Side-chain changes in a minibinder designed against a monotreme SPATA6 domain protein

The target was a spermatogenesis-associated protein 6 N-terminal domain-containing protein from Monotremata: MPLKLSVELEIRAVTCQGAFLPEKNVYLSVCNLNQYRATECFPPVFPIEIQHTMNFEKVFRNASEPADILELLECYTTKFELIQLVHPEGEILAFYEENTRQFLFPESTLPSSNDKVDREVVMKKIRGFPDLAPKIEFSTQTSIKDIPSSLRMRFVEENLRVLRSALCNQEESNQEKQE

The starting design was a three-helix minibinder of 66 residues: PEISEEELEEVVSEILEEFKKMNPDFDPDEILPALREGIRLYYELKGGENRKRMVFVITNHFAKYV

Predicted starting complex, target first:
Amino acid sequence: MPLKLSVELEIRAVTCQGAFLPEKNVYLSVCNLNQYRATECFPPVFPIEIQHTMNFEKVFRNASEPADILELLECYTTKFELIQLVHPEGEILAFYEENTRQFLFPESTLPSSNDKVDREVVMKKIRGFPDLAPKIEFSTQTSIKDIPSSLRMRFVEENLRVLRSALCNQEESNQEKQE
Amino acid sequence: PEISEEELEEVVSEILEEFKKMNPDFDPDEILPALREGIRLYYELKGGENRKRMVFVITNHFAKYV
Repeated sequence: MPLKLSVELEIRAVTCQGAFLPEKNVYLSVCNLNQYRATECFPPVFPIEIQHTMNFEKVFRNASEPADILELLECYTTKFELIQLVHPEGEILAFYEENTRQFLFPESTLPSSNDKVDREVVMKKIRGFPDLAPKIEFSTQTSIKDIPSSLRMRFVEENLRVLRSALCNQEESNQEKQE
Repeated sequence: PEISEEELEEVVSEILEEFKKMNPDFDPDEILPALREGIRLYYELKGGENRKRMVFVITNHFAKYV
């Protein structure tokens, strides 16, 4: 019986004492479970108060219990990128990456509770930060649920409904972040 | 503005190549009908002029099943 992993990622802020960047907007890009999400664009004035919630879902067809998902998550990497729009493709200023098992379940515990995990991580600098590295403040809330096989077609139909809503409401705001 | 069956299959093929990069053992059979409808939906709402954007958006949206 397949399992569904659901992740709520709340990105609160990007901080960096003493940072001074060119006057071009920045945004945070997240890749998690091979799925990309991005925040809106902000002025490069730290602290950047983002307050953006992202949702990720993944169906694991070959998992029969939650512990199987923990092993499968070791094959994934979660990556944050801070990108500045100094040109249309953008420049990566800093990044953070972590194994997704560790990212979602930092103490290697089974996710029997949906506890919210608050974290702050230090990014690796690439450019624009001659002194201190930026930090990301965020929280995750992760759950695992069984999906009965009789409901699997309904999840695909629901996915199309979600796609229609996303295309109607948000496609234009993502044009400037095209990769 | 309807996507031709020829162009639809080209877009499907491009997206399946992206899925194979994510999971070389992925079997697309169960999601293919929904994938085709998702591409038709994108084309209906946004047109087909930016093929690269369509492939990215649809691939990203269906990755939860890959």

The site had two parts. A target helix running through Arg152 to Cys168 presented Leu160, Leu163 and Leu167, mainly to the binder's second helix. Beside it, target strands and loops carrying Asn34, Tyr36, Glu57 and Val59 faced chiefly the binder's third helix, which also reached Asn159 on the target helix. All structures and effects described here were predicted computationally and may not reflect real binding. Each variant was made from, and compared with, the best design so far, called the template.

The first variant changed Lys52 to Arg and Asn60 to Asp in the third helix. Lys52 had only grazed target Glu179, whereas Asn60 lay against target Tyr36 and hydrogen-bonded to its backbone. Applied to the template, the pair was predicted to disfavor binding strongly. No reliable complex emerged, perhaps because aspartate cannot donate a hydrogen bond as asparagine does.

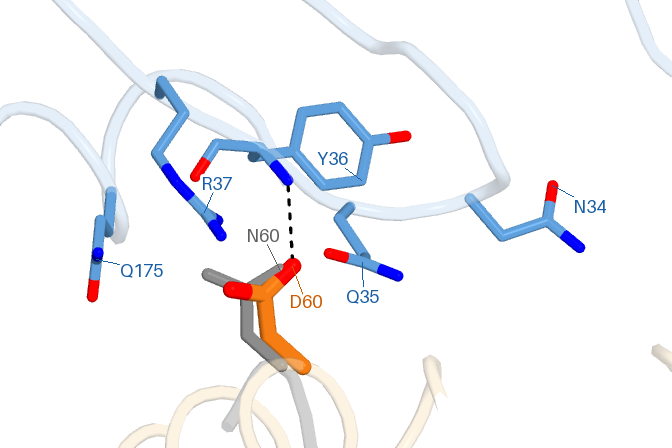
Asn60 to Asp near target Tyr36, with the old side chain in gray, the new one in orange and target residues in blue. Each close-up shows one of several predicted models, with close polar atoms joined by dashes; a bond that most other predictions lack is treated as absent in the text.

Lys46 to Phe, in the second helix, was combined with His61 to Ile, in the third. Lys46 had bonded to the backbone of target Leu167, while His61 bonded to target Asn159 and touched Val162 and Leu163. Set against the template, this variant's predicted binding was far inferior. It could not be placed with confidence, plausibly because neither new side chain can form hydrogen bonds.

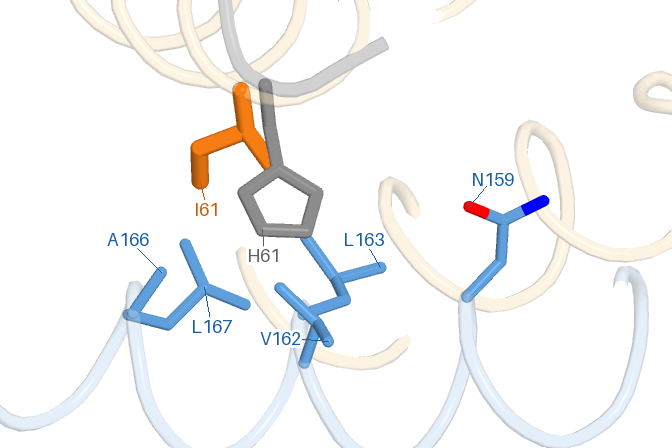
His61 to Ile beside target Asn159, Val162 and Leu163.

Ile58 to Tyr and Phe62 to Val altered the third helix, where Ile58 rested on target Leu163 and Phe62 brushed target Asn159 and Leu160. The computed verdict was a severely impaired binder, without a dependable pose. Tyrosine may have been too bulky, or valine too small to support the binder's own core.

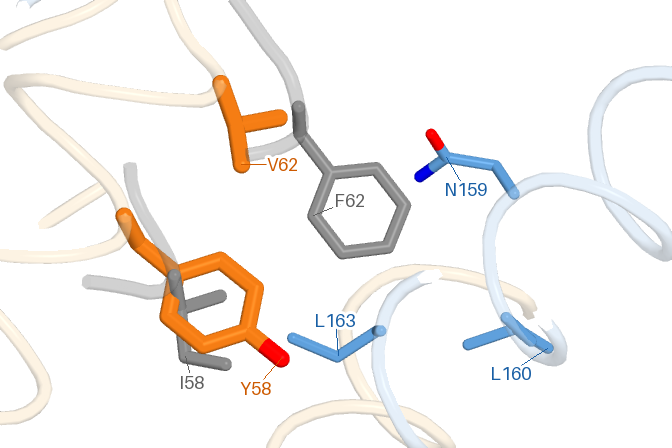
Ile58 to Tyr and Phe62 to Val, overlaid on the template's pose, near target Asn159, Leu160 and Leu163.

Met22 to Tyr replaced a first-helix residue that lay against target Asn34. It yielded a binder predicted to be about equivalent to the template and was not kept. Tyrosine met the same asparagine, suggesting that either side chain could cover this loop.

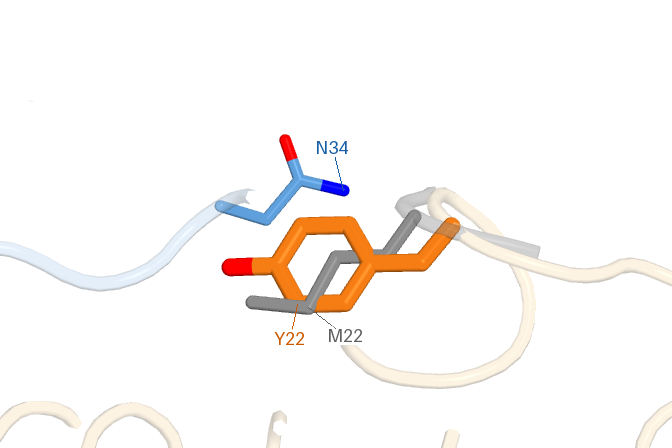
Met22 to Tyr beside target Asn34.

Arg53 to Asn, in the third helix, came with Val66 to Asp, at the binder's C terminus. Arg53 had made glancing contact with target Asn174 and Gln178, and Val66 with target Lys58. With both in place, the modelled binder fell far short of the template and had no confident placement. Such slight original contacts did not explain the loss.

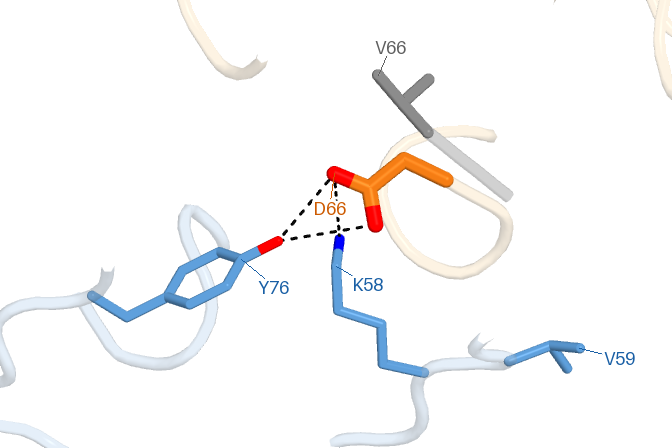
Val66 to Asp near target Lys58, Val59 and Tyr76.

His61 to Gln and Ala63 to Met changed the histidine bonded to target Asn159 and a nearby alanine that scarcely reached target Asn34, Gln35 and Lys58. Together they were predicted to favor binding, and the variant became the template. Gln61 kept the hydrogen bonding to Asn159 and added a bond from its own backbone, Met63 settled against Asn34 and Gln35, and binder Lys64 gained packing against Asn159. A flexible amide probably suited the asparagine while methionine filled space that alanine left open, although their contributions were not separated.

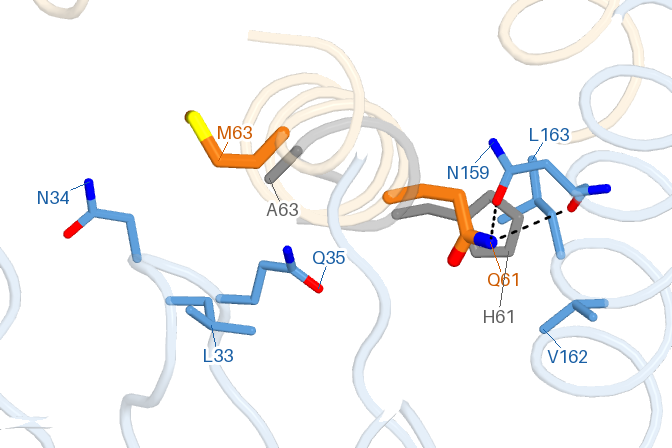
His61 to Gln and Ala63 to Met with target Asn34, Gln35, Asn159 and Leu163.

In the second helix, Glu30 to Lys was paired with Glu37 to Asp. Glu30 had formed a salt bridge with target Arg152, and Glu37 had lain along target Leu160. Computed binding proved far inferior to the template's, and no credible complex formed. Lysine would likely repel the arginine, and the shorter aspartate may have lost its reach to the leucine.

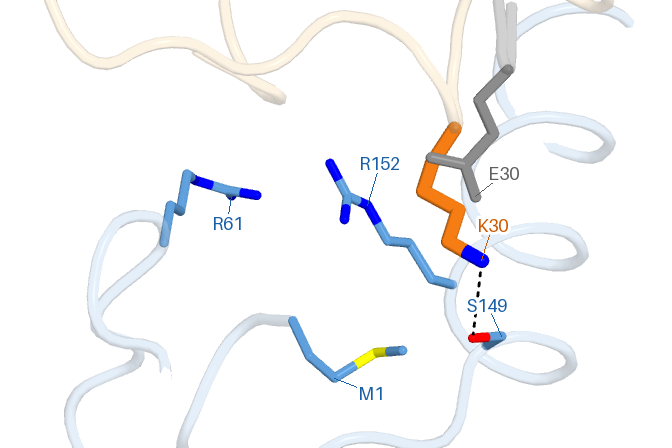
Glu30 to Lys near target Arg61 and Arg152.

Glu37 to Gly and Ile58 to Ala changed the residues resting on target Leu160 and Leu163, respectively. The prediction was a greatly impaired binder with no trustworthy pose. Both changes removed carbon atoms that presumably shielded these leucines, and glycine may also have destabilized the second helix.

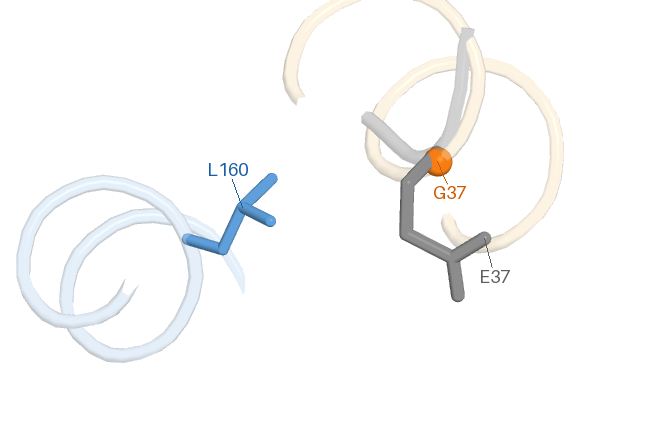
Glu37 to Gly, overlaid on the template's pose, beside target Leu160.

Met22 to Tyr, at the contact with target Asn34, was then made on the template carrying Gln61 and Met63. It yielded a binder predicted to be tighter and was carried forward. Tyr22 still touched only Asn34, so its contacts did not explain why a previously neutral change now helped. One possibility is that the ring and Met63 enclosed that asparagine together.

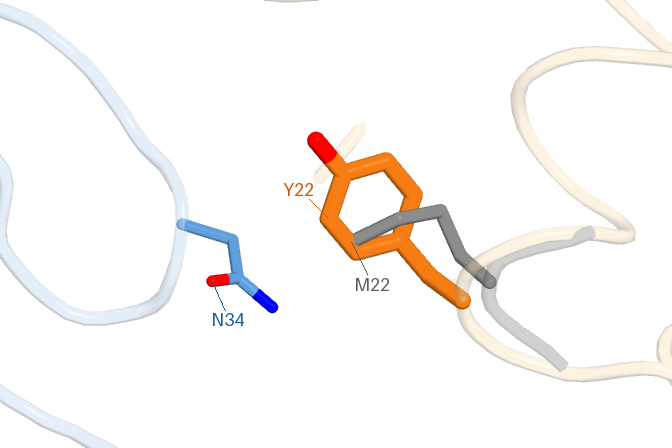
Met22 to Tyr next to target Asn34.

Gly38 to Tyr was combined with Gln61 to Tyr. Gly38, in the second helix, had barely met target Leu160 and Leu163, while Gln61 was hydrogen-bonded to target Asn159. With these changes, the binder was expected to underperform the template by a wide margin. Tyr38 covered both leucines, but Tyr61 retained only Leu163 and gave up Asn159. Binder Ala34 and Leu41 lost contact with Leu160 and Leu163, respectively, and Lys46 lost its bond to target Leu167. The two rings may have wedged the helices away from the target.

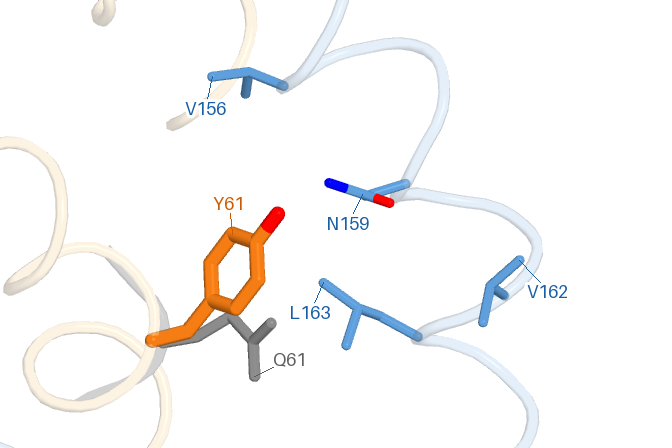
Gln61 to Tyr among target Val156, Asn159, Val162 and Leu163.

Lys46 to Tyr replaced the residue that touched target Leu167 and bonded to its backbone. Applied to the template, it disfavored predicted binding. Tyr46 preserved both interactions, but binder Ile58 lost contact with target Leu163, which suggests that accommodating the ring shifted the packing elsewhere.

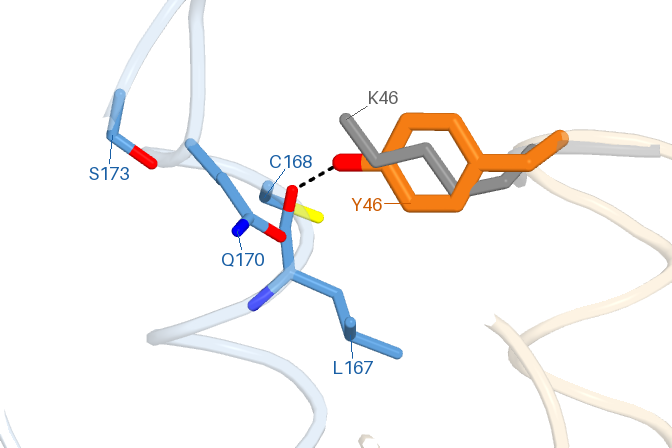
Lys46 to Tyr near target Leu167, Cys168 and Gln170.

Glu37 to Gln and Met63 to Lys involved both parts of the site, since Glu37 had leaned on target Leu160 and Met63 on target Asn34 and Gln35. Against the template, modelled binding was far inferior, and the binder found no reliable position. Both replacements roughly preserved size, so the shift toward positive charge was a plausible cause.

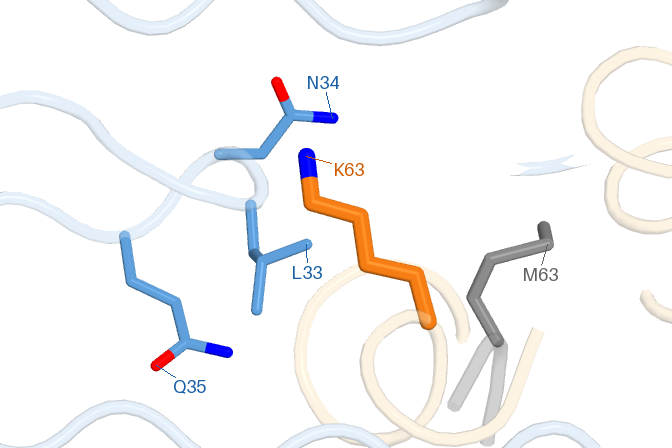
Met63 to Lys beside target Leu33, Asn34 and Gln35.

Leu41 to Ile, in the second helix, accompanied Tyr65 to Phe, in the third. Leu41 had touched target Leu163 and Arg164, and Tyr65 had sat among target Val59, Val156 and Asn159. The computed verdict was an improved binder, which became the template. Ile41 exchanged Leu163 for Leu160 while retaining Arg164, Phe65 kept the same neighbors, and binder Glu44 gained a salt bridge to Arg164. The branched isoleucine may have fitted the target helix better, or a ring without a hydroxyl may have better suited the valines.

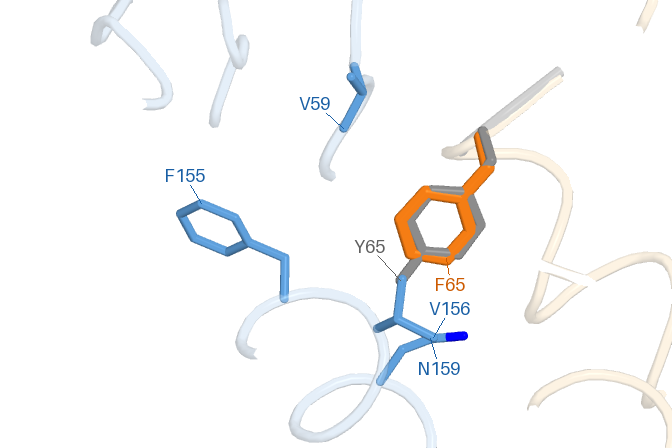
Tyr65 to Phe among target Val59, Phe155, Val156 and Asn159.

Phe62 to His and Lys64 to Tyr both lay in the third helix. Phe62 had only skimmed target Asn159 and Leu160, whereas Lys64 made a salt bridge to target Glu57, a hydrogen bond to Asn159 and a backbone pairing with Val59. The pair yielded a binder predicted to be much looser, with no confident arrangement on the target. Tyrosine could not replace the lysine's charge, and a polar histidine may have disturbed the binder's core.

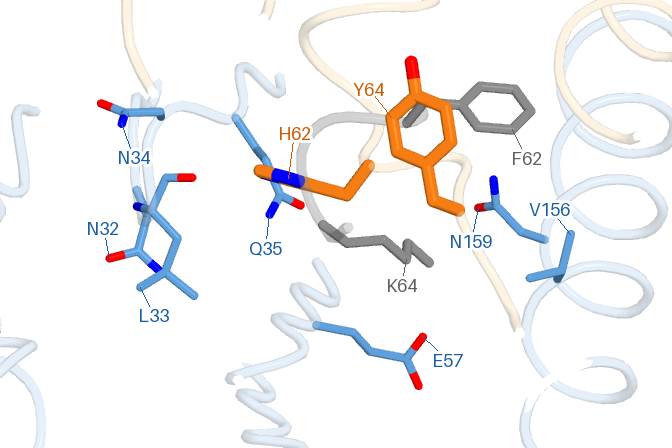
Phe62 to His and Lys64 to Tyr, overlaid on the template's pose, near target Gln35, Glu57 and Asn159.

Glu44 to Asp shortened the second-helix residue paired with target Arg164. With it in place, the binder appeared to match the template in predicted binding, and the template was retained. Asp44 made no steady contact with the target, implying that the salt bridge had contributed little.

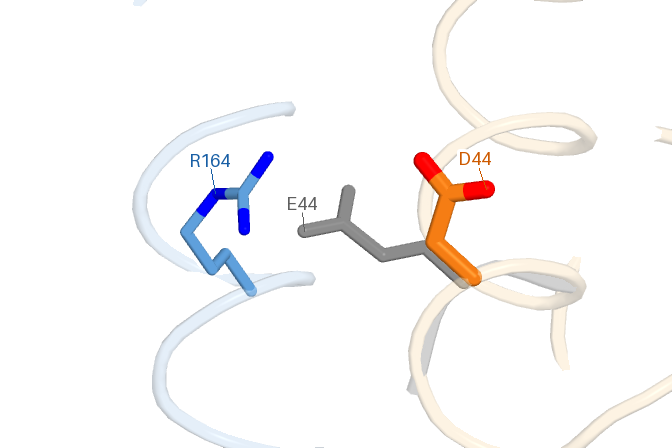
Glu44 to Asp near target Arg164.

The best design overall carried Met22 to Tyr, Leu41 to Ile, His61 to Gln, Ala63 to Met and Tyr65 to Phe. It had a confidently modelled interface and was predicted to bind far better than the start. Its sequence was: PEISEEELEEVVSEILEEFKKYNPDFDPDEILPALREGIRIYYELKGGENRKRMVFVITNQFMKFV

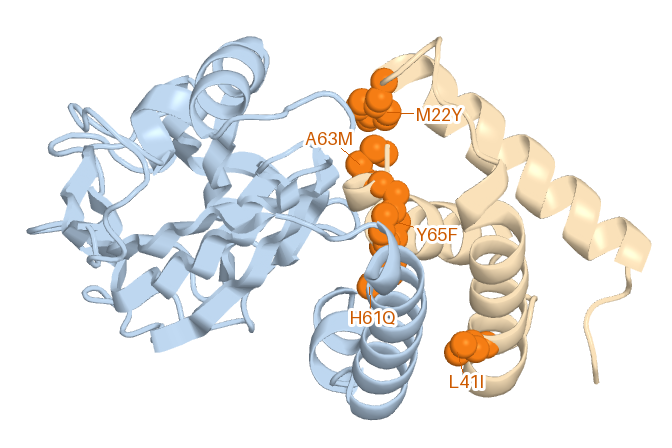
The final complex, with the target in pale blue, the binder in pale orange and side chains that differ from the start as orange spheres.

Taken together, the predictions favored a binder that covered target Leu160, Leu163 and Leu167 with Ala34, Ile41, Tyr42, Leu45, Ile58 and the long side chains of Glu37 and Lys46. They favored a hydrogen-bonding residue at binder position 61, glutamine in the best design, facing target Asn159, with Phe65 against target Val59 and Val156. On the strand side, binder Met63 and Tyr22 together covered target Asn34, while Phe56 and Asn60 engaged target Tyr36. The favored designs kept complementary charges, with binder Glu30 facing target Arg152 and binder Lys64 facing target Glu57, although the salt bridge from Glu44 appeared dispensable.

The predictions argued against tyrosine at binder position 46. They also disfavored variants with isoleucine or tyrosine at 61, tyrosine at 38, altered charge at 30, 60, 63 or 64, or replacements of Glu37, Ile58, Phe62, Arg53 or Val66, though these changes were all made in pairs and none could be blamed individually.